# Side-chain changes in a minibinder for ribosomal protein uS8c

A phenylalanine on a loop of the target, the eukaryotic small ribosomal subunit protein uS8c, lies against the second and third helices of an 88-residue minibinder. The structures and outcomes described here all come from computational prediction of the interface, not from measurement.

Target sequence: MVVAFRNMRVEDSTKMVRVSVLNDALKSMYNAEKRGKRQVKIRPSSKVIIKFLLVMQKHGYIGEFEYVDDHRAGKIVVELNGRLNKCGVISPRFDVGVKDIEPWTARLLPSRQFGYIVLTTSAGIMDHEEARRKNVGGKVLGFFY

Starting binder: DPEEEYSKALGILIRLILERQEEFEDGGEIDEELERKLQELFEKYQRKLRELRNSGDYKEYMRAFKEYVEEFKEIMEKFREKKKKKKQ

The predicted pose of the binder on its target:
């Protein structure tokens, strides 16, 4: 049991670092959108950030974005289109089952018609509507509207 | 009513999470000690809540969830007291 306890603590530290990186990225996007900027640079890049951006782009909240290999951790240049009102990370990543999605949307989003919760699930990172369609639960990652 | 109490606790939790996020967005710095304490609390309860959900022990799940929210609230209150002293 001692070995399992040690491994669990290492994983916890890694999860905190990932949340901080995504947090910084979404803060930069929100601030740039508030200031009326037409684009924002996100640094460093990560798979989680790219997948979050894909969900936002799918629903038209951002424009095109491009990954740029700078021979380090990479960067992403995101085009902003003025449609993003707010985005943010939810920490810690609390487990949300399919039946729990509605209470979370009711409290996180401005209305039932606007905005999305982004979940990390066994089937990937997706919005809450896709999670409901696939009948999968997951951990709350963040939101945008 | 246990379901009503669960709903209230969830609302309190989400409000606390969003307040912390707003403070970060308003130019606040990530307090590593706060994040560590909140993560430790989460890990303390995550296994218990998952087990209770899977076993169908609805009343005990609600009670444990409420306990988690109370401790989360206490950690946030202590952090905010420190922040006020630092500003002074």

That phenylalanine is target F94, met by binder F42, L49, F65 and Y68. The binder's first helix runs from target P103, W104 and R107, past I90 and S91, to N23, K27 and K86. Each candidate is compared with the working design, the best one so far.

## Y6T

What follows when threonine replaces tyrosine early in the binder's first helix?

Prediction: The effect is negative. Binder Y6 only grazes target D100, and the shorter threonine holds no contact. Elsewhere, binder F24 stops resting against target K27, though new hydrogen bonds reach target K27 and S91. These mixed shifts do not clearly explain the setback.

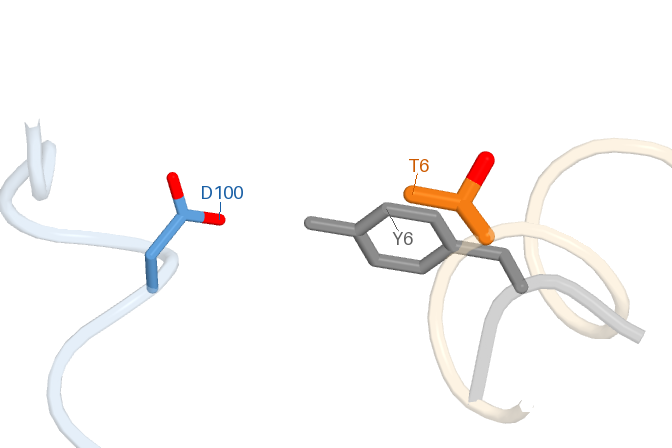
Y6T near target D100, with the old side chain in gray, the new one in orange and target residues in blue. Throughout, dashed lines are the polar contacts of just the one model drawn; the text follows the consensus of the predictions, so the two can differ.

## E25I

How does isoleucine fare in place of glutamate late in the first helix?

Prediction: The effect is neutral. Binder E25 lies against target Y30 and forms a salt bridge with target K86. Isoleucine gives up both, making a backbone hydrogen bond to target K27 instead. The salt bridge appears dispensable, but the working design keeps E25.

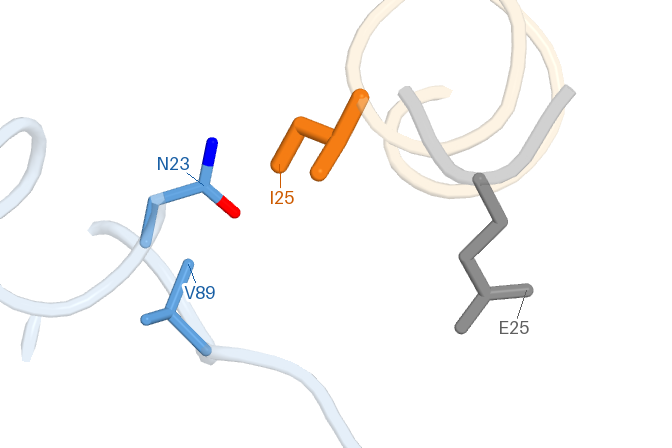
E25I with target N23 and V89, the old binder overlaid on the new pose.

## E43D

What does shortening this glutamate in the second helix do?

Prediction: This candidate is neutral. Neither acid holds a lasting contact with the target, which probably explains the indifference to length. Binder Q21 settles against target G88 without an overall benefit.

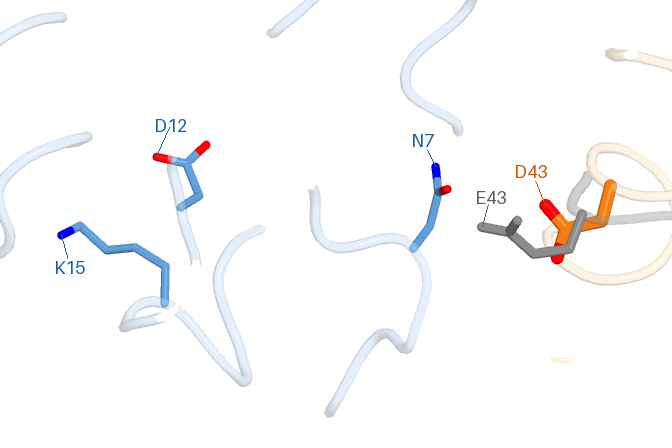
E43D with target N7, D12 and K15.

## E25D

How does a shorter acid do at binder position 25?

Prediction: Again the effect is neutral. Aspartate preserves both the contact with target Y30 and the salt bridge to target K86, while binder G28 adds a backbone hydrogen bond to target K27. Together with E25I, this suggests a permissive position.

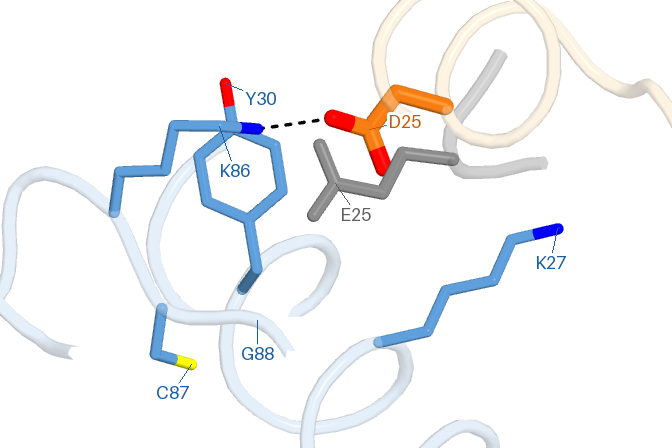
E25D with target K27, Y30 and K86.

## R36A and R47K

What happens when two arginines in the second helix become alanine and lysine?

Prediction: The pair has a neutral effect. Neither position engages the target consistently before or after, so the interface seems to miss neither arginine. Both stay in the working design.

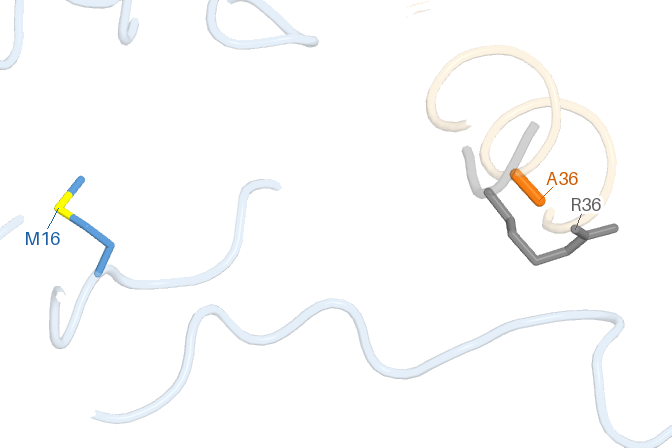
R36A beside target M16.

## E43Q

What comes of removing the charge at binder position 43?

Prediction: The outcome is neutral. Glutamine is about the size of glutamate and likewise makes no persistent target contact. In this setting, charge appears to matter as little as length.

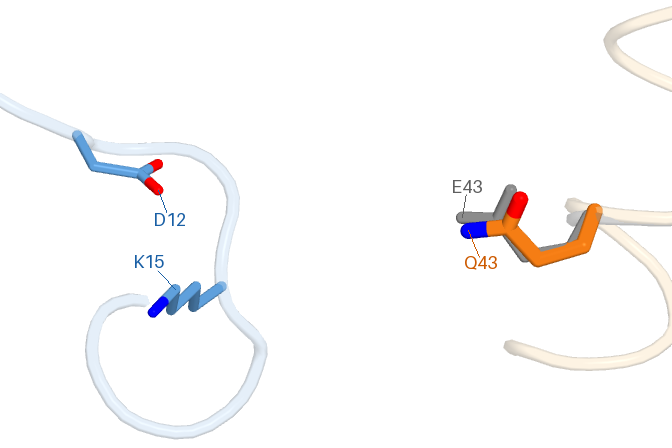
E43Q with target D12 and K15.

## I14T

How does threonine serve in the middle of the first helix?

Prediction: Its effect is neutral. Like isoleucine, it branches close to the backbone, and it still nestles against target W104, R107 and L108. Binder L13 and I17 also reach target W104, perhaps making up for the smaller, more polar side chain. The working design retains I14.

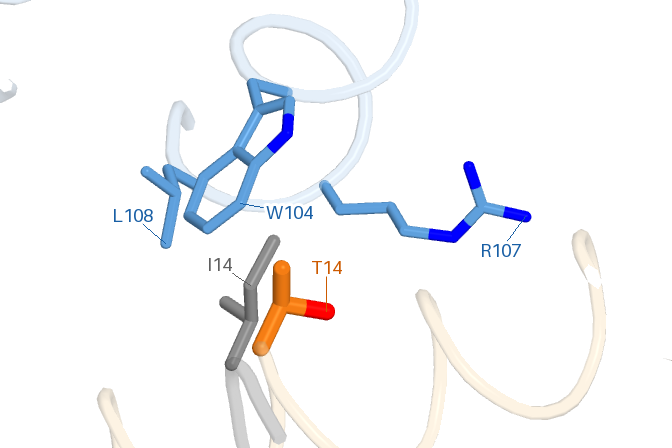
I14T with target W104, R107 and L108.

## R50H

What does histidine do in place of this second-helix arginine?

Prediction: The net effect is neutral. Binder R50 forms a salt bridge with target D95 but sits near the like charge of target K139. Histidine, shorter and mostly uncharged, only brushes target D95. Losing an attraction and a repulsion together may leave the balance even.

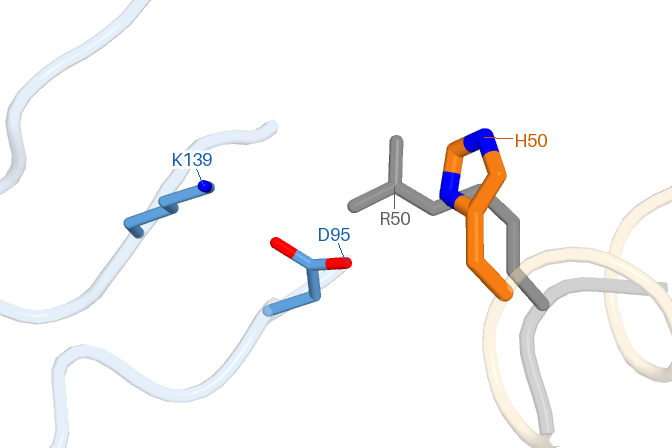
R50H with target D95 and K139.

## G11Y and E35I

What results from a tyrosine in the first helix combined with an isoleucine in the second?

Prediction: Together they have a negative effect. Binder G11 scarcely meets target R107, whereas tyrosine presses against it. Binder position 35 trades faint contacts with target M16 and S91 for a nonpolar one with target V19. Meanwhile, binder F24 loses its packing with target N23, and binder E25 its salt bridge to target K86. Added bulk may disturb the fit, but this candidate cannot separate the two changes.

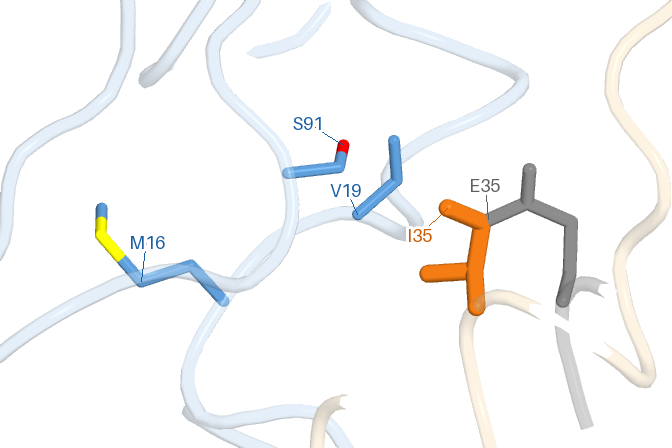
E35I with target M16, V19 and S91.

## L38N

How does the design respond when a second-helix leucine becomes asparagine?

Prediction: The effect is positive. Binder L38 has no regular target contact, and the polar asparagine just skims target P92 on the loop. So light a touch does not account for the gain. L38N enters the working design.

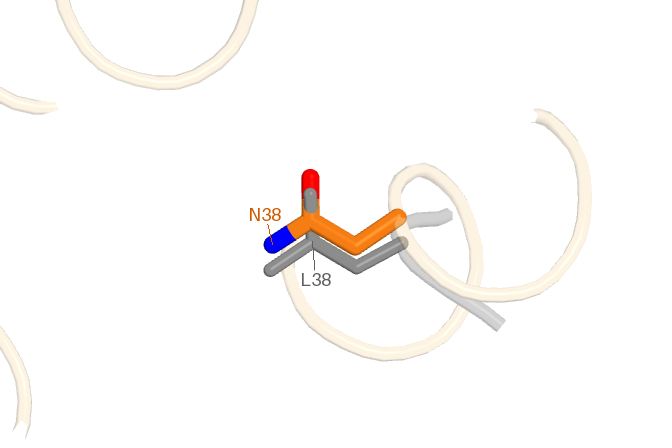
L38N, with no target residue near enough to draw.

## R50Q and R53E

What follows when two second-helix arginines become glutamine and glutamate?

Prediction: The combined effect is negative. Binder R50 loses its salt bridge with target D95, and position 53 loses its light contacts with target D95, V96, G97 and D100. The binder sits differently, with its I14 leaving target L108 and its L18 leaving target F143. Since R50H is tolerated, placing an acid near the target's aspartates is a plausible cause, though R53E is not tested alone.

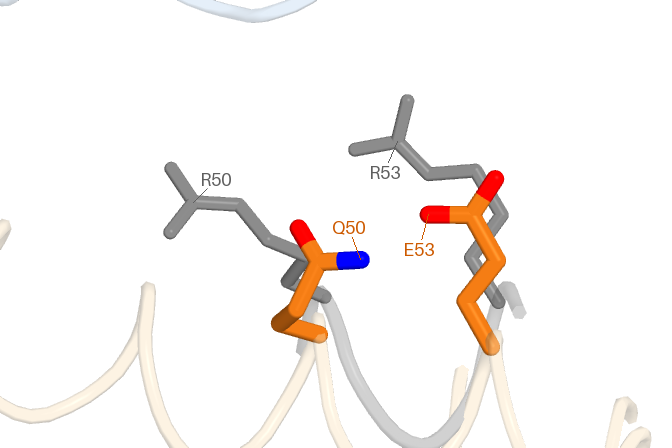
R53E and R50Q, with the old binder overlaid on the new pose and no target residue near enough to draw.

## Y68F

What is the effect of removing the hydroxyl from this third-helix tyrosine?

Prediction: It is negative. Either ring rests against target F94, so the local contacts offer no explanation. Farther away, binder Q21 loses its hydrogen bond to target N23, and binder F24 slips off target K27. The hydroxyl may help indirectly, and Y68 stays.

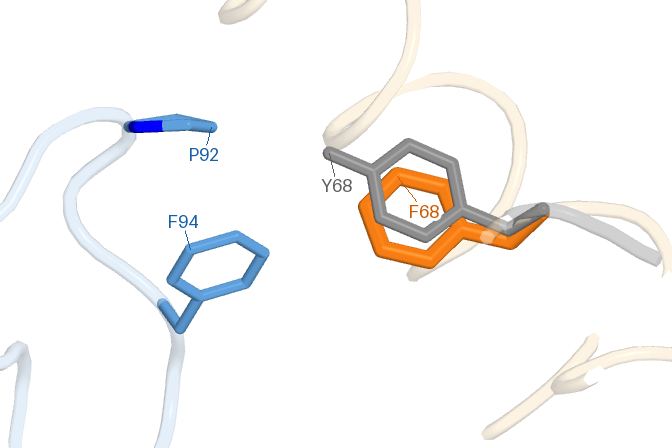
Y68F with target P92 and F94.

## I14V

How does valine compare with isoleucine at binder position 14?

Prediction: The change is neutral. Valine is one carbon smaller yet maintains the contacts with target W104, R107 and L108. As with threonine, a compact branched side chain seems sufficient for this patch.

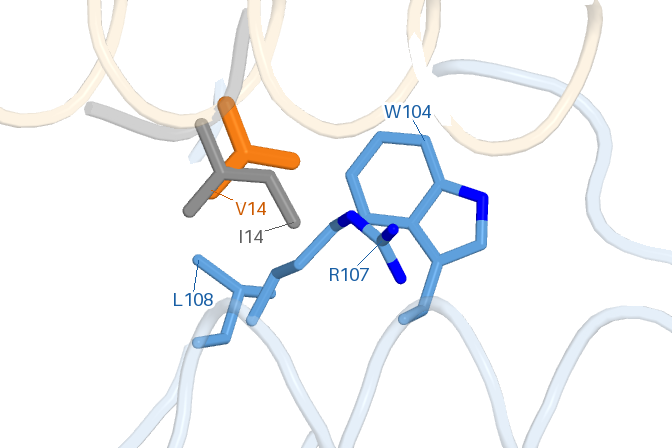
I14V with target W104, R107 and L108.

## F42N

What happens when asparagine replaces this second-helix phenylalanine?

Prediction: On balance the effect is neutral. Binder F42 covers target P92 and F94, while asparagine reaches only P92. Binder Y6 gains a hydrogen bond to target D100 and binder R53 a salt bridge to target D95, but other contacts with target R107, F143 and N23 lapse. The gains may offset the losses, and F42 remains.

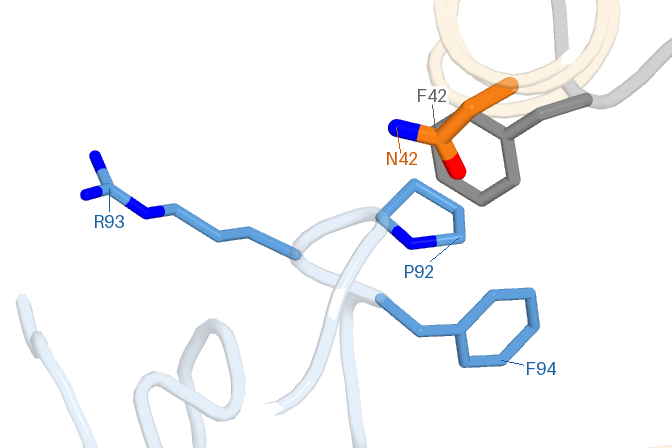
F42N with target P92, R93 and F94.

## E35I

How does isoleucine at binder position 35 fare alone, now that N38 is present?

Prediction: This candidate has a positive effect. Glutamate only skirts target S91, whereas isoleucine lies against target M16, a suitable nonpolar partner. Binder R36 also reaches M16, and binder R20 adds a hydrogen bond to the target S91 side chain.

These contacts plausibly explain the gain. They also cast suspicion on G11Y in the earlier pairing, although that candidate lacked N38. The working design now carries L38N and E35I.

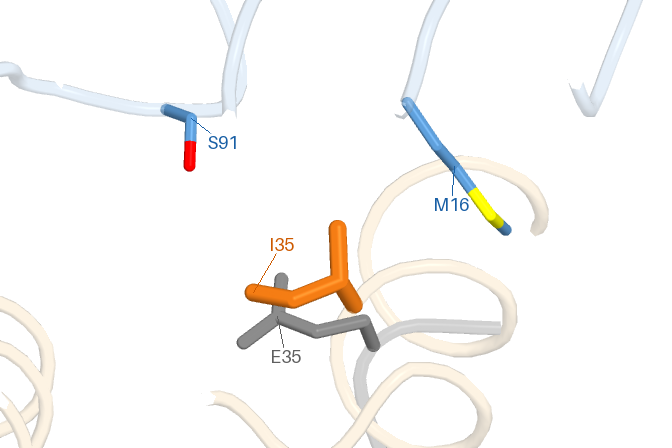
E35I with target M16 and S91.

## E3K and E43D

What does a charge reversal near the binder's N-terminus do alongside the shorter acid at position 43?

Prediction: The joint effect is positive. Binder position 3 makes no stable target contact with either charge, and position 43 gives up a faint one with target K15. Binder Y6 now leans on target P103, while binder R36 leaves target M16.

The contacts give no clear cause. E43D alone was neutral in an earlier background, which does not establish that E3K is responsible. Both join the working design.

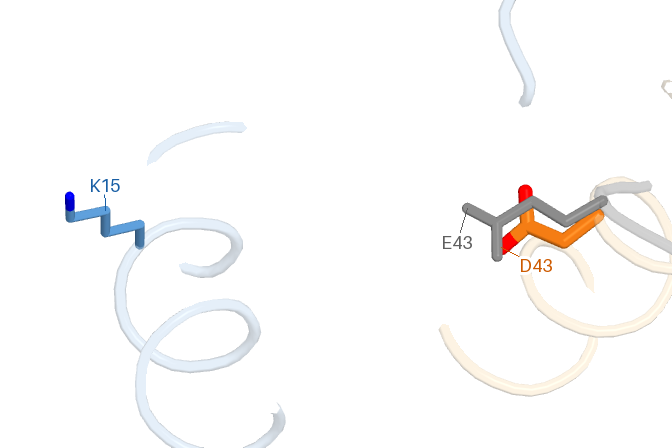
E43D near target K15.

## R20Q

What comes of exchanging this first-helix arginine for glutamine?

Prediction: A large negative effect follows. Binder R20 hydrogen bonds to both the backbone and the side chain of target S91, but glutamine keeps only the backbone bond. Binder Y6, F24 and R53 also lose contacts with target P103, K27 and D95, respectively. Arginine's reach and multiple donor groups probably help seat the whole binder, and R20 stays.

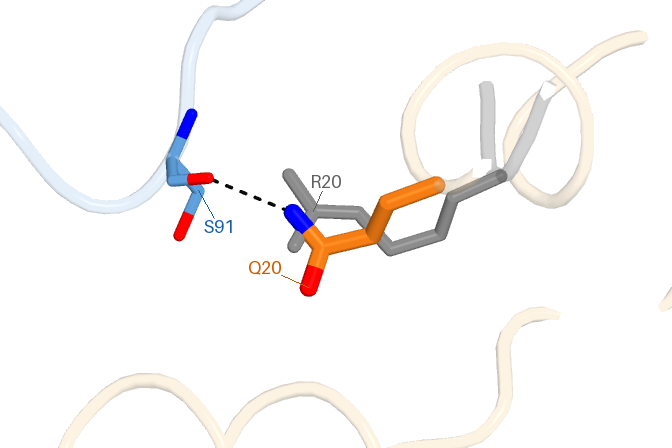
R20Q with target S91.

## L10M and F42S

How does the design fare with methionine in the first helix and serine in the second?

Prediction: The effect is strongly negative. Binder L10 touches target P103 and W104, but methionine retains only P103. Serine at binder position 42 keeps target P92 and lets go of F94. New hydrogen bonds to target S20 and the R93 backbone do not compensate.

Uncovering both aromatic residues at once may be the problem. Because F42N also leaves target F94 and is neutral, that loss alone is an unlikely explanation, and neither change can be singled out.

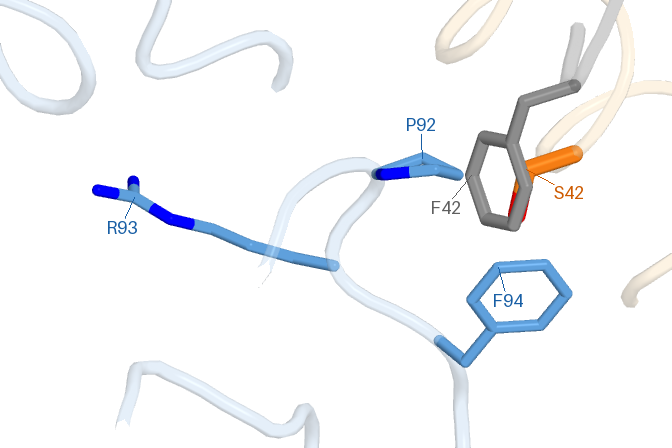
F42S with target P92, R93 and F94.

## The final design

The best design carries E3K, E35I, L38N and E43D. Their combined predicted effect relative to the start is large and positive, and the interface is modelled with confidence.

Final binder: DPKEEYSKALGILIRLILERQEEFEDGGEIDEELIRKNQELFDKYQRKLRELRNSGDYKEYMRAFKEYVEEFKEIMEKFREKKKKKKQ

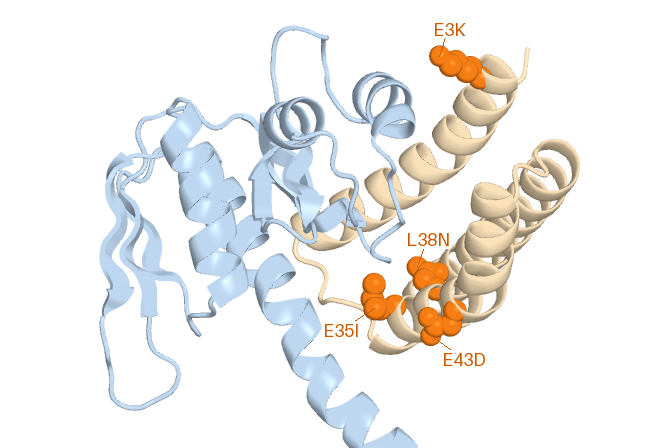
The final complex, with the target in pale blue, the binder in pale orange and side chains that differ from the start as orange spheres.

## What this target wants from a binder

The predictions favor nonpolar coverage of the target's P103, W104 and L108 patch by binder L10, I14 and L18, with valine or threonine also acceptable at 14. Binder L13, I17, F42 and Y68 surround target F94. Tyrosine is preferred to phenylalanine at 68, while 42 tolerates asparagine.

Among polar contacts, the clearest predicted preference is for arginine at binder position 20, bonding to target S91. Binder R53 suits target D95 and D100, whereas the salt bridges from binder positions 25 and 50 appear individually optional. The gains come from the margins: asparagine at 38, isoleucine at 35, and K3 together with D43.

The predictions argue against glutamine at 20, threonine at 6 and phenylalanine at 68. They also disfavor the pairs G11Y with E35I, R50Q with R53E, and especially L10M with F42S.